The target is a serine acetyltransferase from Bacteroidales, or possibly one domain of it. Its site combines a helix near the N-terminus, the loop that follows, and several loops from later in the chain. The binder is a 69-residue minibinder. Every structure and binding effect described here is computed, and nothing has been measured.

Target sequence: MAVKELFTFILSDYQRYKGVMGGVKNIVTYLLFGFDHRFNYCFWLRLASQKNLLFPLAIWMHRRLSKKYGIQIPRRCKIGYGFYIGHGIGIVINGGTVIGNNVNISQFLTIGSNKGTPAVIGDNVYIGPNVCIVEDVHIGNNATIGAGSVCTRRSYRCRRSGESDFVQGTGKIYKRPLRC

Starting binder: QGPEPSFEGFANAFFEVERAVKKKKTDEDANKAYELLQAIASNEDFLLNEQTYKQADELLEQYEALKAQ

The predicted pose of the binder on its target:
Amino acid sequence: MAVKELFTFILSDYQRYKGVMGGVKNIVTYLLFGFDHRFNYCFWLRLASQKNLLFPLAIWMHRRLSKKYGIQIPRRCKIGYGFYIGHGIGIVINGGTVIGNNVNISQFLTIGSNKGTPAVIGDNVYIGPNVCIVEDVHIGNNATIGAGSVCTRRSYRCRRSGESDFVQGTGKIYKRPLRC
Amino acid sequence: QGPEPSFEGFANAFFEVERAVKKKKTDEDANKAYELLQAIASNEDFLLNEQTYKQADELLEQYEALKAQ
């Protein structure tokens, strides 16, 4: 790998924000002139997640941007392709959390663990704002977690009273969209 | 039908076809990448943005036009 694999993760995130594939020049241009703190945070998070030529800078930048934006996603979190942050503030995620591919998270998300197994989140999951996910929770593929939900116990779905609304939008989770 | 798609496989195929289109050259590696990209782009279970699918379809059409020459 490791440079090709790392670039692939960054590119997968990039396409969630821009909606198109791009090369290194396109990604660097967006990083410098796009002014999208959510992508910028993800970029340095990916670089801080494994060794590379920019690794020491990435560790420093990830820590700095975490403080600046109020986003705490440890660099050791296992996060699949196409990670998307809807609004980048007030996010706290336990480092043992596993996140699948094509996952959207929103502001004021807490994924915590107290002496249990950190949560496992599947592929193509939308997590709405102000959600709390505790230990021993398994969220299945293609799930939508409504705003304000509290997810407890091992489950493929949240156990919040009342089903949360399904939300779909730009840079987003798909439930098998119809191709035109 | 084809191997299980991954974003890495999609990206590799995408860039190989893109390179071939830009250089206006067809070869066996580009043909293999084209086949893989077409299979992945038509897979309703593969998780990409709709715009990214459109981009891939446009690229596939460009390569098809190049092959027809």

Each mutant is built on the baseline, the best design so far, and compared with it. Substitutions always refer to the binder.

What does A41V do in helix 2? The modelled interface improves, and V41 joins the baseline. Neither alanine nor valine keeps a steady contact with the target, and binder E8 stops packing against target T8, so the contacts do not explain the gain.

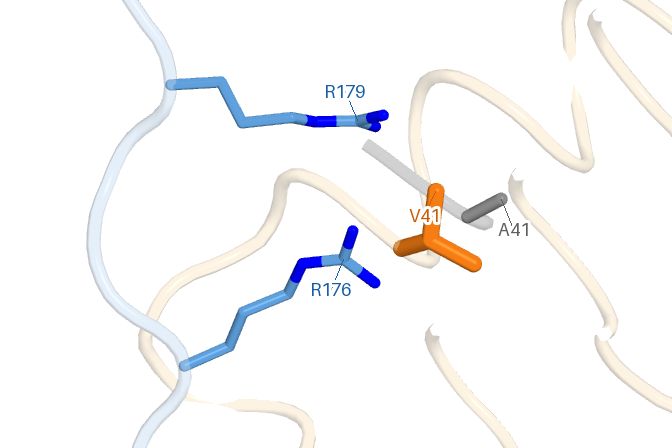
A41V near target R176 and R179, with the old side chain gray, the new one orange and target residues blue. The close-ups each come from a single predicted structure, whose polar contacts are dashed; the description keeps to bonds found in a majority of the models.

How does N12D+N49T+Y53F compare? Predicted affinity is about the same, and the baseline stands. At binder position 12, a hydrogen bond to target K4 becomes a salt bridge. T49 trades packing on target R16 for hydrogen bonds and packing at Q15 and G19, while neither ring at position 53 makes steady contact. The exchanges may simply balance.

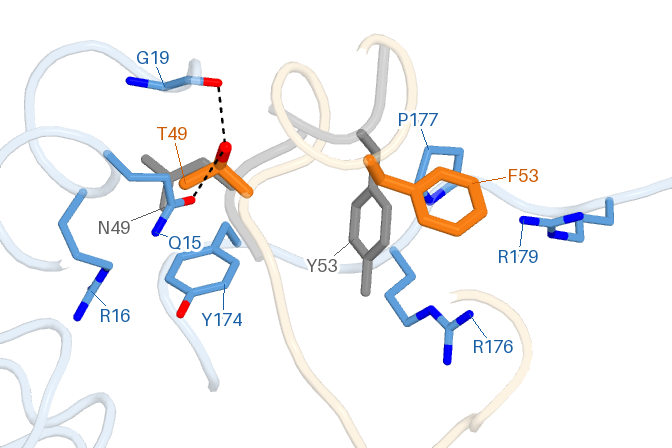
N49T and Y53F with target Q15, R16, G19, Y174 and R176.

What follows from E44Q+D57E? The model sees essentially no change, so neither substitution is kept. Neither position holds the target steadily before or after. The binder shifts, however, bringing its L47 against target N102 and losing the hydrogen bond from its N12 to target K4.

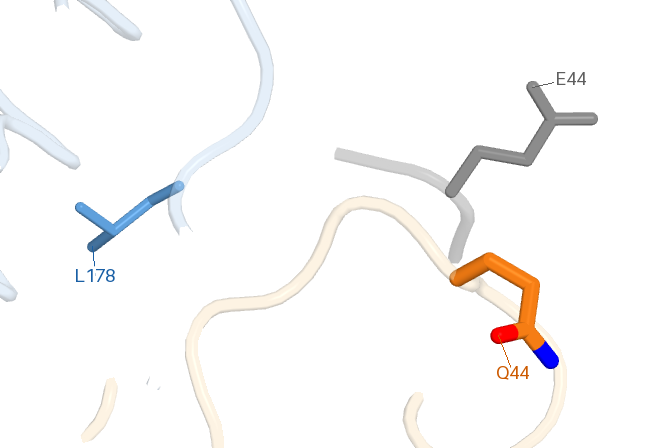
E44Q beside target L178.

What is the effect of F7L+L47F? The result is a large predicted loss, with no reliable placement of the binder. In the baseline, binder F7 in helix 1 nestles among target T8, L11, S12, Q15, M21 and Y81. Loop residue L47 rests on target N124 and hydrogen-bonds through its backbone to N102. Leucine may underfill the first site or phenylalanine crowd the second.

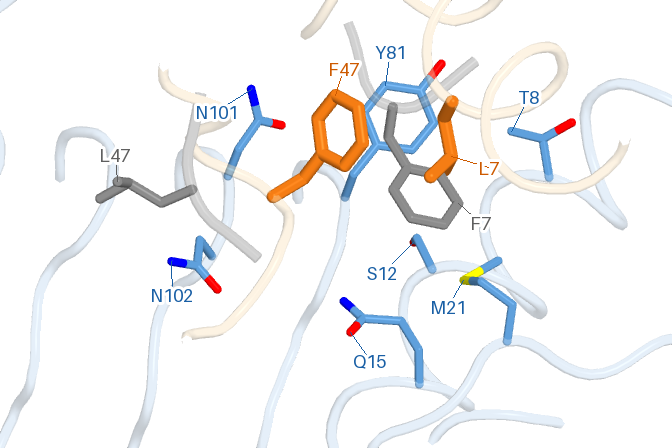
F7L and L47F with target T8, S12, Q15, M21, Y81 and N102.

How does Q55A+D57A fare in helix 3? This mutant is far less likely to bind, by the model, and its pose is uncertain. Binder Q55 lies against target V20 and M21 and hydrogen-bonds to the M21 backbone, whereas D57 has no steady partner. Losing the glutamine's reach and amide is the likelier cause, though it is not tested alone.

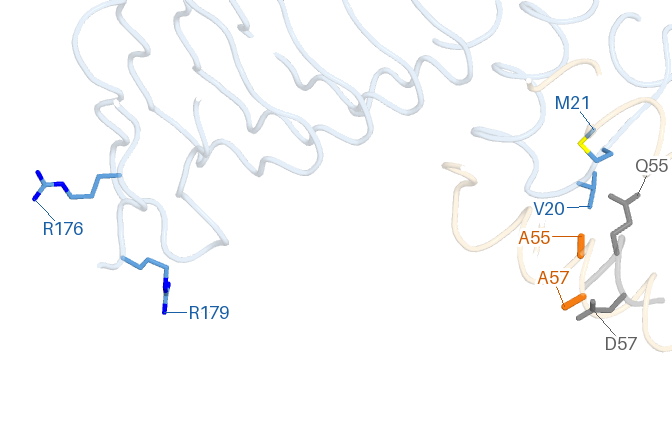
Q55A and D57A with target V20, M21, R176 and R179.

What happens with F7M+T52S+Q55S? Predicted affinity decreases sharply, and the model cannot settle on a complex. Binder T52 hydrogen-bonds to target Q15 and the G19 backbone and packs on M21. Serine keeps its hydroxyl but lacks its methyl group. With the F7 ring gone and Q55 shortened too, the mutant probably thins the packing around target M21 from several sides.

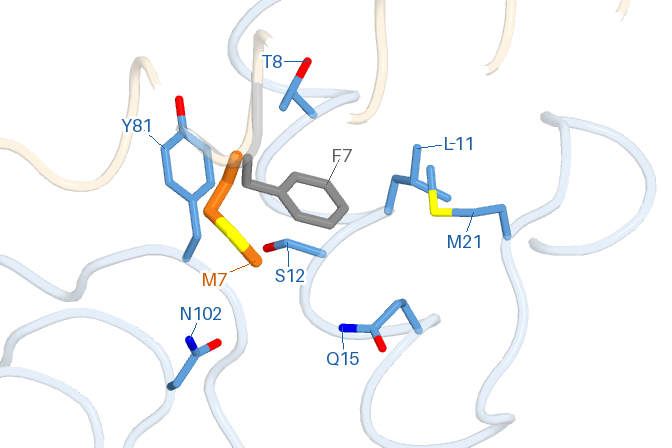
F7M, laid onto the earlier design's pose, with target T8, L11, S12, Q15, M21 and Y81.

What about F14A, in helix 1? It brings a large predicted loss and leaves no dependable pose. Binder F14 packs against target M21, whose flexible, nonpolar side chain pairs well with aromatic rings. Alanine probably leaves a gap there, and may also weaken the binder's own core.

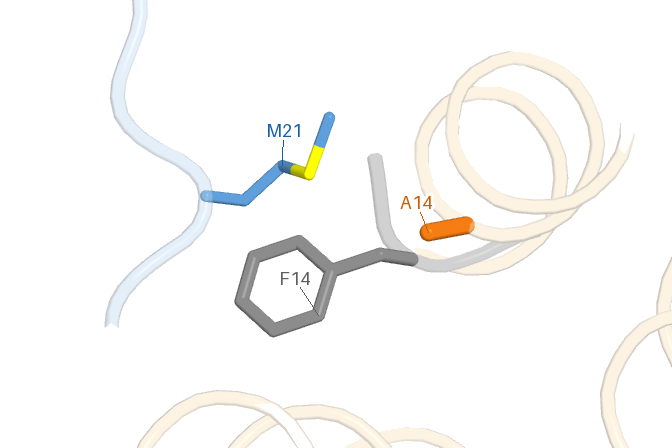
F14A beside target M21.

And F15Q, one position along? The modelled interface deteriorates severely, to the point that the binder's position is unclear. Binder F15 covers target L11 and M21. Glutamine offers a polar amide to side chains that cannot satisfy it, which suggests that this spot needs a hydrophobic partner.

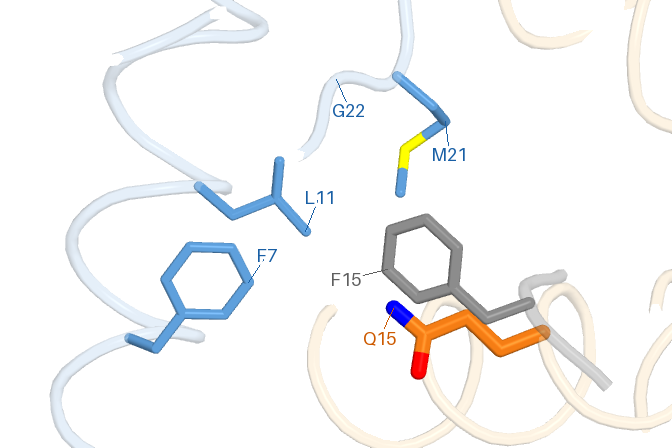
F15Q with target F7, L11, M21 and G22.

What does E8R+E44P+L47A produce? It gives a large predicted gain and becomes the baseline. Binder R8 packs on target T8, which E8 only grazed. P44 brushes target K175, where E44 had no steady contact. A47 gives up packing on target N124 but keeps the backbone hydrogen bond to N102, and binder N12 loses its bond to target K4. Proline may stiffen the loop and alanine ease its fit, but no substitution can be credited individually.

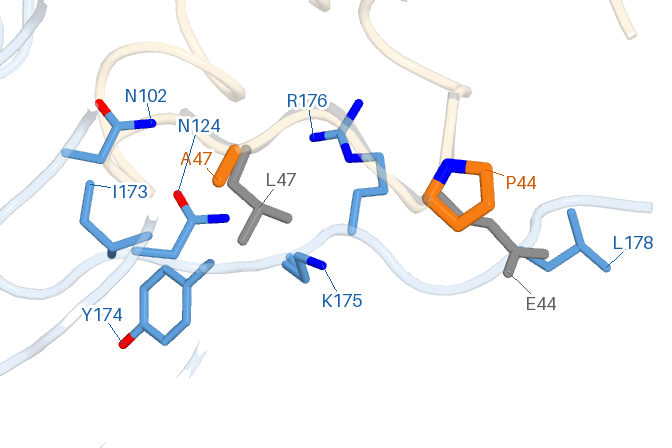
L47A and E44P with target N102, N124, Y174, K175 and R176.

How does the new baseline respond to F7A? Binding becomes far less likely, by the model, with no trustworthy pose. A methyl group cannot span the surface that the ring covers between the target's helix, M21 and Y81. This single substitution shows that binder F7 matters in its own right, and suggests that its replacement contributed to the earlier losses.

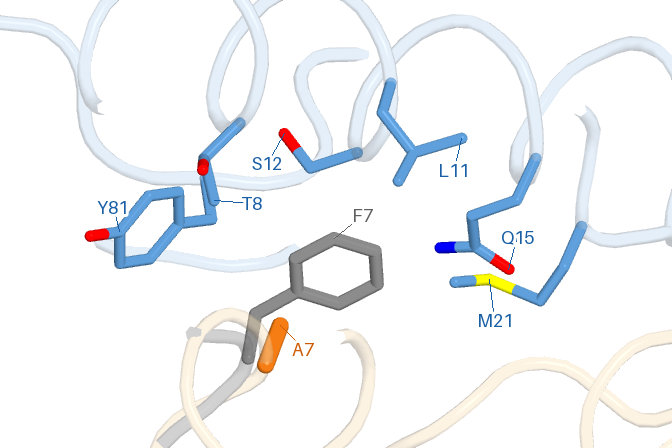
F7A, laid onto the earlier design's pose, with target T8, L11, S12, Q15, M21 and Y81.

Where does R8E+A47V+N49S lead? Predicted affinity decreases steeply. Binder E8 packs on target Y81 instead of T8, and V47 loses the backbone bond to N102, only skimming that residue and N124. S49 bonds to target Q15 and G19, abandoning the asparagine's hydrogen bonds and packing at R16. Binder Q55 also slips off target V20. The new contacts apparently fail to make up for the old.

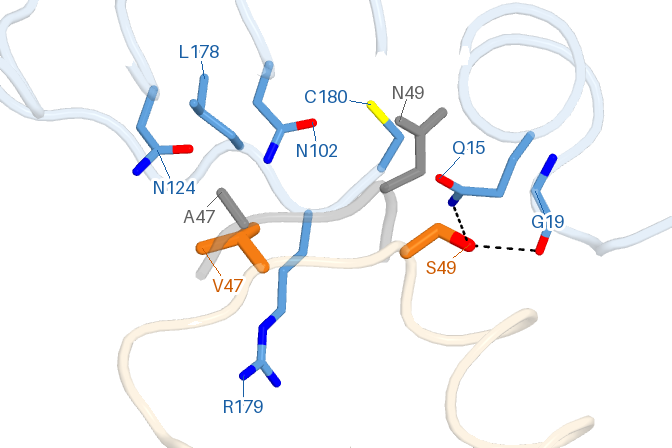
N49S and A47V with target Q15, G19, N102 and N124.

What does F46Y+L48K do in the binder's loop? The modelled interface deteriorates greatly as the pose shifts. Binder F46 lightly touches target Y174, K175 and R176, and L48 shares a backbone hydrogen bond with Y174. Neither replacement makes steady contact, and binder A47 loses its bond to target N102. Lysine could make the same backbone bond, so the side chains probably act by altering the loop's shape or position.

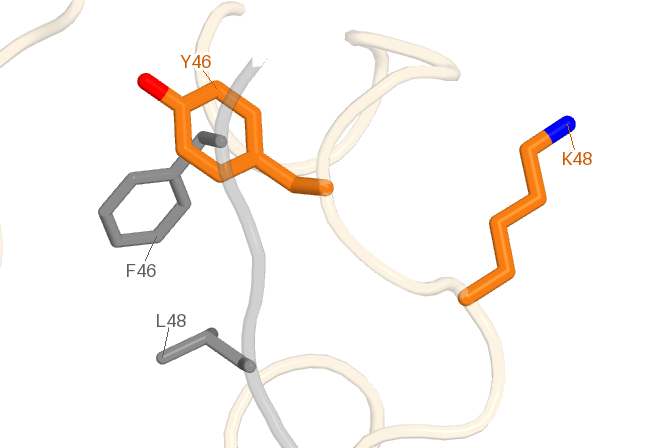
L48K and F46Y, with the old binder laid onto the new pose and no target residue close enough to be drawn.

How does F7M+F46I+E50R turn out? There is a large predicted loss, and no convincing complex emerges. The mutant removes the binder's F7 ring, changes the light contact of F46, and puts a positive charge where E50 grazes target K172. Repulsion from that lysine is plausible, but losing the ring could be enough.

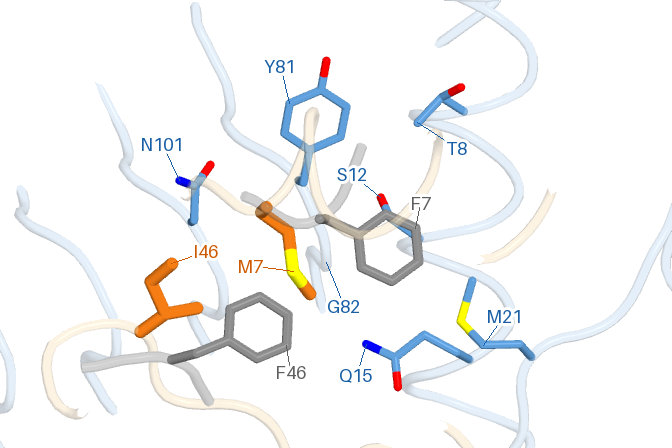
F7M and F46I with target T8, S12, Q15, M21 and Y81.

What comes of S42N+Q51G? Predicted affinity increases, and both substitutions enter the baseline. Binder N42 in helix 2 just reaches target R176 and R179, where serine had no steady contact. In helix 3, Q51 packs on target G19, while glycine merely brushes it. Such faint contacts do not explain the gain or show which substitution supplies it.

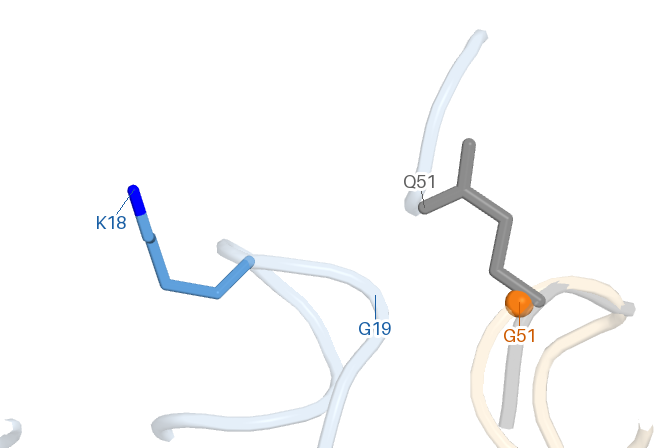
Q51G beside target K18 and G19.

What is the result of F46A+T52M+Q55R? The modelled interface deteriorates drastically, leaving the pose unresolved. Binder position 46 loses its ring, M52 lacks the hydroxyl suited to target Q15, and R55 brings a longer, charged side chain to target V20 and M21. Since mutants with smaller residues at 52 and 55 also fare badly, a close fit may be needed, though other substitutions confound each case.

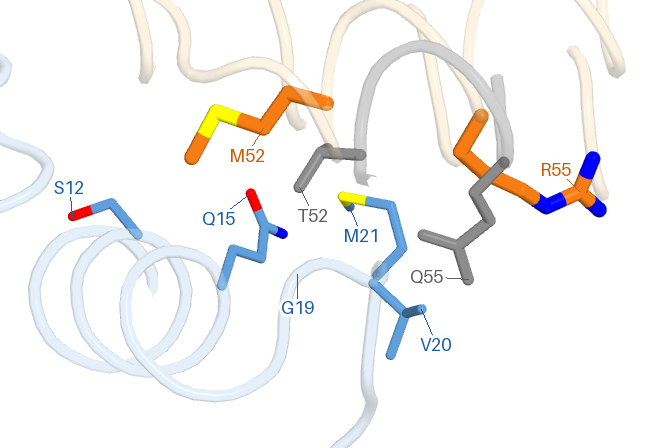
T52M and Q55R with target S12, Q15, G19, V20 and M21.

The best design overall is E8R+A41V+S42N+E44P+L47A+Q51G, a large predicted gain over the start, with a confidently modelled interface.

Final binder: QGPEPSFRGFANAFFEVERAVKKKKTDEDANKAYELLQAIVNNPDFALNEGTYKQADELLEQYEALKAQ

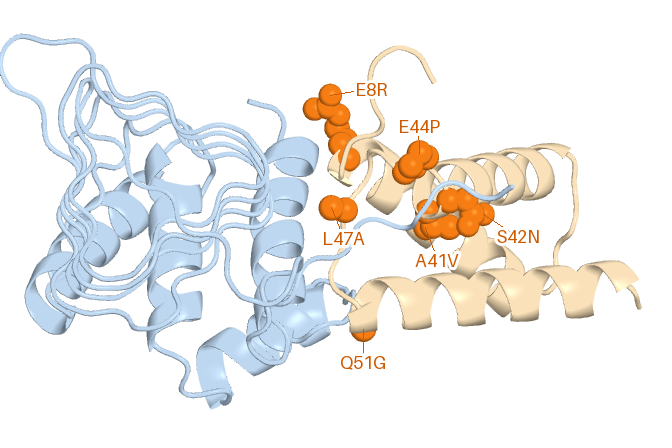
The final complex, with the target pale blue, the binder pale orange and side chains that differ from the start as orange spheres.

The predictions favor a binder that surrounds target M21 with aromatic side chains: F7, F10, F14 and F15, with F7 also covering the target's helix and Y81. Single substitutions support F7, F14 and F15 directly, while F10 is untested. Beside this patch, the model favors polar residues that both pack and hydrogen-bond: binder N49 at target Q15 and R16, T52 at Q15 and G19, and Q55 at V20 and M21.

At the edges of the final model, binder R8 forms a salt bridge with target E5, and D57 with target R176. Binder E50 and Y53 pack on target Y174, which also bonds to the L48 backbone. The favored loop keeps F46 and L48 alongside P44 and a small A47, although this evidence comes from combined substitutions. The predictions argue against shrinking the aromatic anchors or making them polar, resizing T52 and Q55, and pulling the loop away from target Y174.